User: What chemical problem does this site on the ribosomal silencing factor RsfS, from a Rhodospirillaceae bacterium, pose for an antibody Fv?

Expert: It mixes aromatic and aliphatic side chains with acidic ones, so a binder must cover greasy surface while accommodating nearby charges. Every structure and binding outcome here is computed, and none is measured.

User: These are the starting sequences.

Target: MSEILRDAALKVLDERKAENISLIDLSSCSALTDTMIVASGGSARQLGALSGYLRDAFSKLGHKGIRIEGLPQGDWVLVDAGDVIIHLFRPEVRNYYQIEEIWDKKESV

Binder: VH: EVQLVESGGGLVQPDGSLRLSCAVSGYSVDGAAIWNWIRQTPGKGLEWVASVYPNGKTKYNPSVKGRITISRDGSKNTFYLQMNSLRAEDTAVYYCAKTNALTPLLFFEVWGQGTLVTVSS VL: DIQLTQSPSSLSASVGDRVTITCRASKSVSIGSVNLLNWYQQKPGRAPKLLIYAASNLQSGVPSRFSGSGSGTHFTLTISSLQPEDFATYYCQQDYEFPLTFGQGTKVEIK

The two are predicted to dock like this:
């Protein structure tokens, strides 16, 4: 199920021109969420639209109870599908948070 | 369902050492969380002390850096605060707290009951 | 470090009153429209409890009489109709930058 939701989300993000799509595997450290996806969009309006497309894609897969937070502001939008969590950022907000960094396991030393 | 219980507080001499423990139930200490220590005194109020991230990175308040180490032990589902070179200003109630690591927000969603550390003068 | 200053330091109010507490930051704690300020309630002898995150988002299980607003350097916590169980001290906290810091607290007493 999580792989199906993940692939559907990636397809939506690619088709709808989301930028800098990152995928973080959480399966080793989270019992509830297997995948985090981080992507960028150029405007709050694009992020809002992306969140709607993601909800629609998950609904067509029979997945209900999607939680969306961060609207109507739209500078950071969270789409929580349980097994998959998607963060949509405007670039300046993404650069500030660097959420991927706390999950980066490439600790060179 | 997630519960945090601090232990290891007590009376300690100046320049002494103490290790606080936070036992976690209902969630894995190696899970998608940031684990934190916050202390409280009547004079300084609430003060963030230290955090450990899922990837093992740590952050410390500059006021305690070099004297304090946060760590976790997945086999005991517990995380710790090792305090060295203790001073009178370290006297406080110490809380452990959980932050959800699935968002970039750093708020403390679950707290323990607190444990008192007294550094005798 | 970001200093948070709460006003007032203490207040007394009656059950049913509308109560407003302010938190002012020494620099902006906002990134775009995201406001990195949180509110906690602490009852005597107890640990703090999260009420509001990101300035205006009500934590699950918190009564709807609590609300938050603000941006930049100025934030408010409002209790629309004060109840006896709201006797507590309230703290703001910023998560814009390290070190994470708290306000000095506002004590609310019920007459």
């Amino acid at each position: 199920m999580s792989e199906i939701l993940r692939d559907a989300a990636l397809k939506v993000l690619d088709e709808r021109k989301a930028e800098n799509i990152s995928l973080i595997d959480l399966s080793s450290c989270s019992a509830l969420t297997d995948t985090m996806i981080v992507a960028s969009g150029g405007s709050a309006r694009q992020l809002g639209a992306l969140s709607g497309y993601l909800r629609d894609a998950f609904s067509k897969l029979g997945h209900k109870g999607i939680r969306i937070e961060g609207l109507p502001q739209g500078d950071w939008v969270l789409v929580d599908a349980g097994d998959v969590i998607i963060h949509l950022f405007r670039p300046e907000v993404r650069n500030y948070y660097q959420i991927e960094e706390i999950w980066d396991k490439k600790e060179s030393v | 369902e997630v519960q945090l219980v601090e232990s290891g507080g007590g009376l300690v001499q100046p320049d002494g050492s103490l290790r606080l423990s936070c036992a976690v139930s209902g969630y894995s200490v190696d899970g998608a969380a940031i684990w934190n220590w916050i202390r409280q005194t009547p004079g300084k109020g609430l003060e963030w002390v230290a955090s450990v991230y899922p990837n093992g990175k740590t952050k410390y308040n500059p006021s305690v850096k070099g004297r304090i180490t946060i760590s976790r032990d997945g086999s005991k589902n517990t995380f710790y605060l090792q305090m060295n070179s203790l001073r009178a200003e370290d006297t406080a109630v110490y809380y452990c707290a959980k932050t959800n690591a699935l968002t970039p927000l750093l708020f403390f969603e679950v707290w323990g009951q607190g444990t008192l550390v007294t550094v005798s003068s | 470090d970001i200093q948070l200053t709460q006003s007032p330091s203490s207040l007394s109010a009656s059950v049913g009153d509308r109560v407003t507490i302010t938190c002012r930051a020494s620099k902006s704690v906002s990134i775009g429209s995201v406001n990195l300020l949180n509110w906690y309630q602490q009852k005597p002898g107890r640990a703090p409890k999260l009420l509001i995150y990101a300035a205006s988002n009500l934590q699950s299980g918190v009564p709807s009489r609590f609300s938050g607003s603000g941006s930049g350097t100025h934030f408010t916590l409002t209790i629309s109709s004060l109840q006896p169980e709201d006797f507590a001290t309230y703290y703001c906290q910023q998560d814009y930058e390290f070190p994470l810091t708290f306000g000095q607290g506002t004590k609310v007493e019920i007459k």

Expert: H: and L: mark the binder's heavy and light chains, each numbered sequentially, and target residues have no prefix. Each mutant is compared with the baseline, the best design so far.

User: Would L:I31→W tighten or loosen the grip on the target?

Expert: Loosen it greatly, by prediction. The isoleucine, in CDR-L1, rests against V93 and Y96 on a target helix. With tryptophan, the complex cannot be modelled reliably, perhaps because the bulky ring does not fit. The starting design remains the baseline.

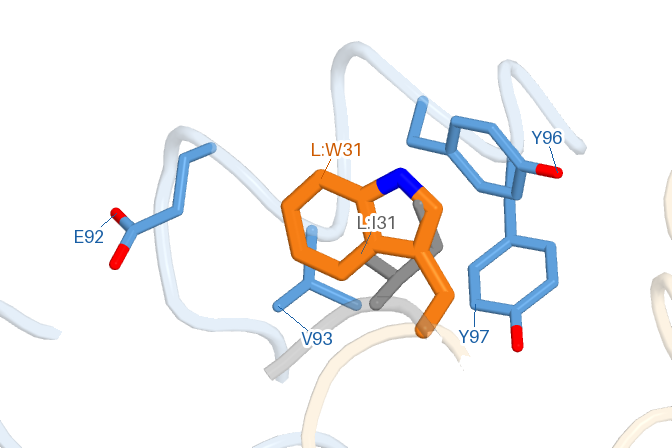
L:I31→W near target E92, V93, Y96 and Y97, with the old side chain gray, the new one orange and target residues blue. These views use one predicted model apiece and draw its polar contacts as dashes; the text goes by what most predictions agree on, which may be fewer bonds.

User: Is this binder improved by H:Y53→V, L:V34→I and L:Y96→F together?

Expert: It appears so in the prediction. In CDR-H2, valine keeps the tyrosine's contact with I102, which H:P54 now touches too. In CDR-L1, isoleucine reaches D75 and Y97 as well as the W76 that valine touched. In CDR-L3, phenylalanine preserves both the packing and the backbone hydrogen bond with target Y96. A closer nonpolar fit may explain the gain, but no single mutation can be credited. All three enter the baseline.

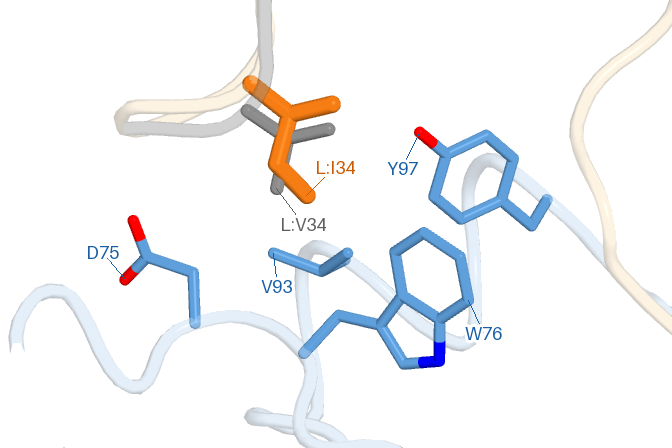
L:V34→I near target D75, W76, V93 and Y97.

User: State whether H:E109→D is favourable or unfavourable for binding.

Expert: Neither; it looks neutral in the model. Neither acid at this CDR-H3 position makes lasting contact with the target. Elsewhere, H:K57 forms a salt bridge with E101 and L:I31 reaches Y97, without evident benefit. The glutamate stays.

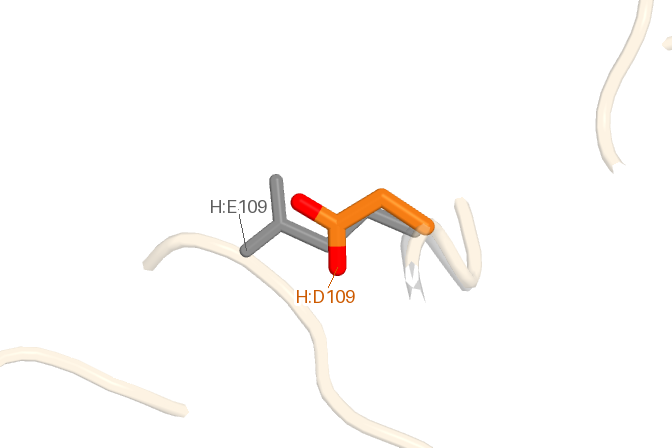
H:E109→D, with no target residue close enough to be drawn.

User: Does the H:A101→W mutant hold on to the target more tightly?

Expert: Seemingly not; its predicted grip loosens sharply. This CDR-H3 alanine just grazes M36, I102 and W103, and the mutant yields no trustworthy binding arrangement. There is probably too little room for tryptophan, and the baseline stands.

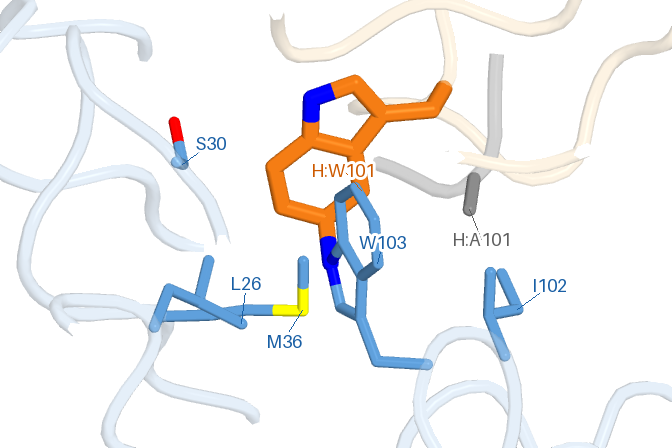
H:A101→W near target L26, S30, M36, I102 and W103.

User: Is binding better after H:K57→E, or not?

Expert: Better, yes, as computed. The lysine, in CDR-H2, only brushes E101 in the baseline, and the glutamate brushes K106 instead. L:I31 also gains contact with Y97. Both charges have an opposite partner nearby, so these faint contacts do not really explain the improvement. The mutation is carried forward.

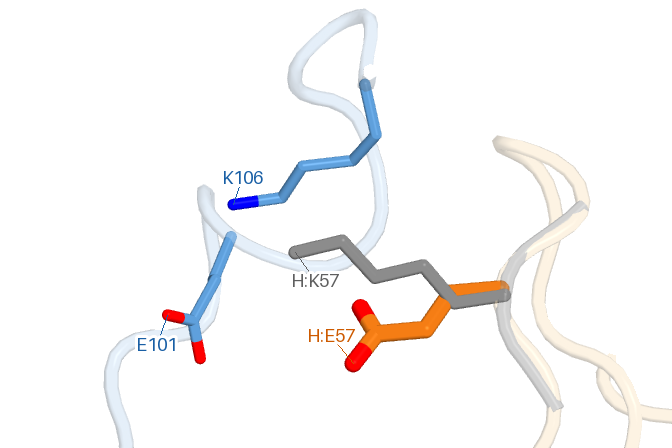
H:K57→E near target E101 and K106.

User: Tag the L:L36→D mutant with one of: better, worse, tie.

Expert: Better, by prediction. The CDR-L1 leucine lies against Y97; aspartate keeps that contact and adds a hydrogen bond to it. A carboxylate is a good acceptor for a tyrosine hydroxyl, which plausibly accounts for the gain. L:D36 joins the baseline.

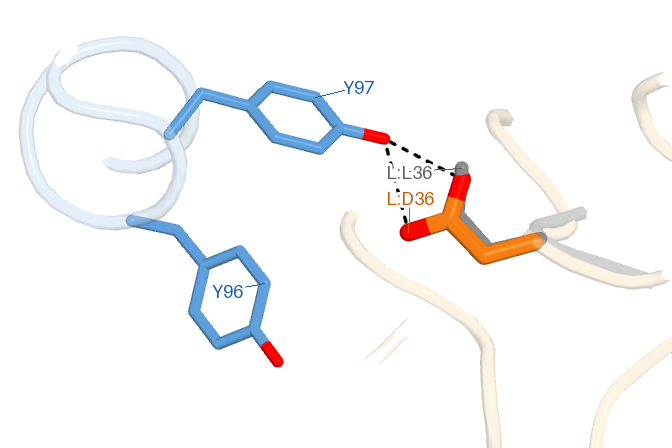
L:L36→D near target Y96 and Y97.

User: Would L:S33→D tighten or loosen the grip?

Expert: Neither, likely, going by the model. This CDR-L1 serine touches Q73 and hydrogen-bonds to D75 through both backbone and side chain. Aspartate retains the Q73 contact and the backbone bond, but loses the other bond and puts like charges close together. New packing against D75, from both it and L:I34, may compensate. Serine stays.

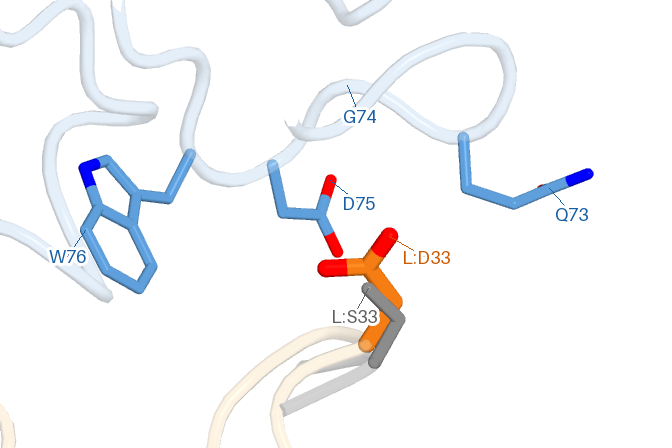
L:S33→D near target Q73, G74, D75 and W76.

User: Is the binder improved by L:D36→V?

Expert: It appears not; predicted binding worsens greatly. The hydrogen bond to Y97 disappears, and valine hardly reaches that residue. It seems to offer neither aspartate's polar bond nor leucine's reach, so aspartate is retained.

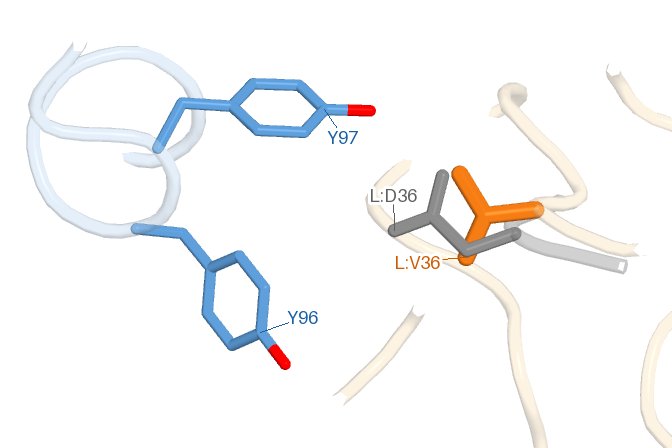
L:D36→V near target Y96 and Y97.

User: Is H:A32→S favourable or unfavourable?

Expert: Neither; the prediction looks neutral. Both residues, in CDR-H1, form a backbone-to-backbone hydrogen bond with C29 and sit against W103. The added hydroxyl finds no evident partner on the target, and the baseline keeps alanine.

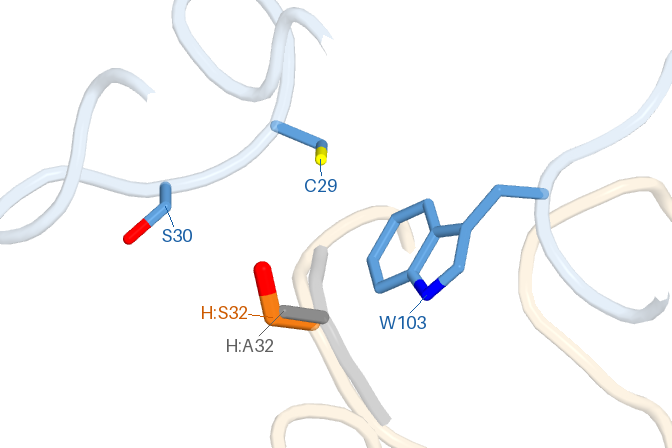
H:A32→S near target C29, S30 and W103.

User: Does the H:A101→E mutant hold on more tightly?

Expert: Seemingly not; its modelled grip is far looser. Alanine's light contacts with M36, I102 and W103 give way to no lasting contact at all. H:T103 loses H87, although L:I34 gains Y97. A larger, charged side chain probably disturbs how the loop sits on this nonpolar patch. The mutation is dropped.

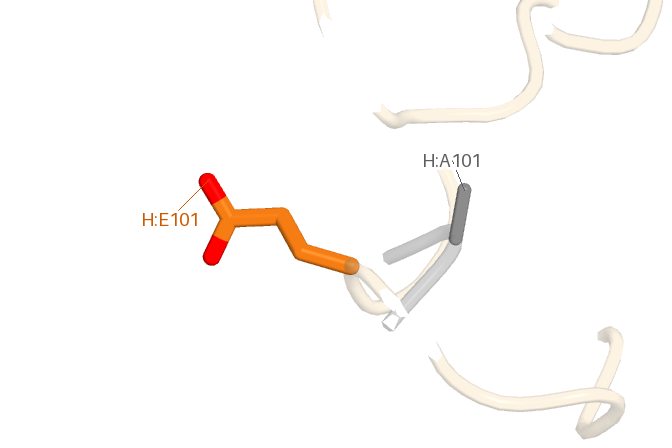
H:A101→E, with the old binder laid onto the new pose and no target residue close enough to be drawn.

User: Is binding better after H:P104→R, L:I31→L and L:S33→K, or not?

Expert: Not better; it is predicted to be much worse. In CDR-H3, proline touches W76 and Y97, whereas arginine keeps only W76. Leucine preserves isoleucine's contacts with V93, Y96 and Y97. Lysine keeps Q73 and the backbone bond to D75, but loses serine's side-chain bond and forms no salt bridge. H:T103 loses H87, while L:I34 gains D75 and Y97. Losing proline's rigidity could matter, but the blame cannot be apportioned. None is kept.

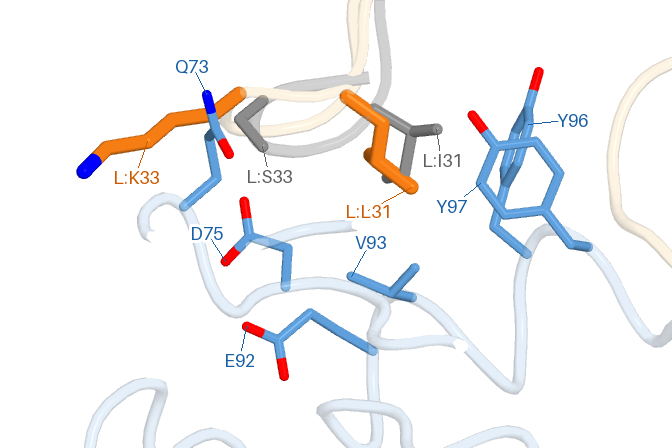
L:I31→L and L:S33→K near target Q73, D75, E92, V93, Y96 and Y97.

User: Tag the H:A101→M mutant: better, worse or tie.

Expert: Worse, by a wide computed margin. Methionine presses against I102 and W103, which alanine only skims, but neighbouring H:L102 loses M36. Even a flexible nonpolar side chain appears to crowd the loop. Alanine remains.

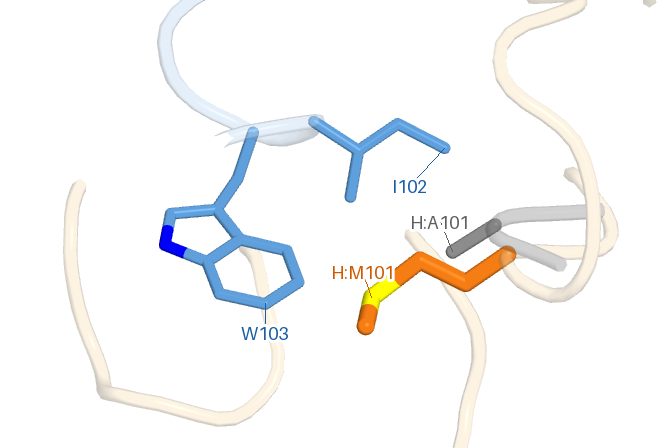
H:A101→M near target I102 and W103.

User: Would H:D30→E, H:L102→P and L:I31→L tighten or loosen the grip?

Expert: Loosen it severely, by prediction. In the baseline, H:D30 in CDR-H1 grazes C29, H:L102 in CDR-H3 touches M36 and makes a backbone hydrogen bond to H87, and L:I31 meets V93, Y96 and Y97. The mutant has no dependable modelled complex to compare. Proline, which restricts the backbone and lacks an amide hydrogen, is a plausible suspect, but its effect is not isolated. The baseline is unchanged.

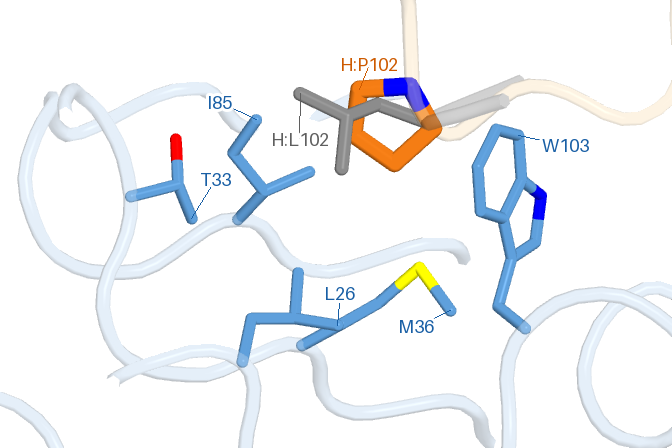
H:L102→P near target L26, T33, M36, I85 and W103.

User: Is the binder improved by H:A101→I?

Expert: It appears not; computed binding falls steeply. Isoleucine makes fuller contact with I102 and W103 than alanine does, so the contacts alone do not explain the loss. Tryptophan, glutamate and methionine also fare badly here, suggesting that size is the problem. Alanine is kept.

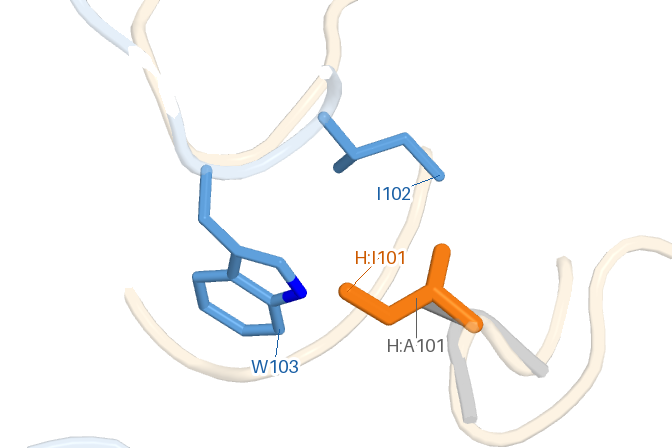
H:A101→I near target I102 and W103.

User: Which design is best overall?

Expert: The one carrying H:Y53→V, H:K57→E, L:V34→I, L:L36→D and L:Y96→F. It is predicted to bind far better than the starting design, with a confidently modelled interface.

Final binder: VH: EVQLVESGGGLVQPDGSLRLSCAVSGYSVDGAAIWNWIRQTPGKGLEWVASVVPNGETKYNPSVKGRITISRDGSKNTFYLQMNSLRAEDTAVYYCAKTNALTPLLFFEVWGQGTLVTVSS VL: DIQLTQSPSSLSASVGDRVTITCRASKSVSIGSINDLNWYQQKPGRAPKLLIYAASNLQSGVPSRFSGSGSGTHFTLTISSLQPEDFATYYCQQDFEFPLTFGQGTKVEIK

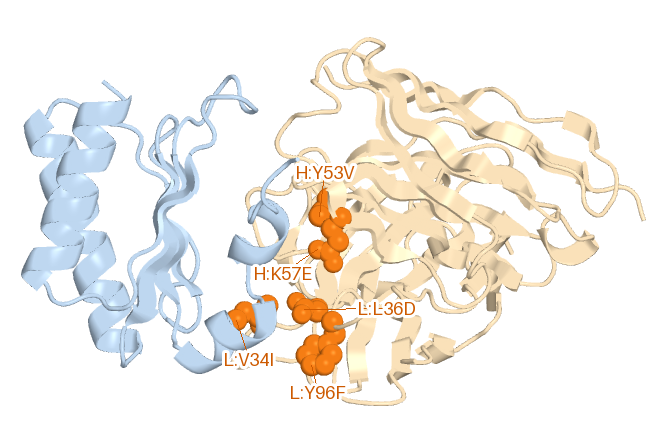
The whole final complex, with the target pale blue, the binder pale orange and side chains that differ from the start as orange spheres.

User: What does this target want from a binder?

Expert: The predictions favour nonpolar cover with well-placed hydrogen bonds. H:L102, H:T103, H:P104 and H:L105 cover M36, H87, W76 and Y97, while L:I31, L:I34 and L:F96 meet V93, W76, Y96 and Y97. H:V53, H:P54 and a small residue at H:32 lie against I102 and W103.

Among polar groups, they favour an acceptor at L:36 for Y97, and glutamate over lysine at H:57. H:N55 bonds to the backbone of E101, I102 and D104, and L:S33 bonds to D75, though aspartate is tolerated there.

They argue against enlarging H:A101, placing tryptophan at L:31 or putting valine at L:36. Replacing H:L102 or H:P104 also looks risky, although that evidence comes only from combined mutations.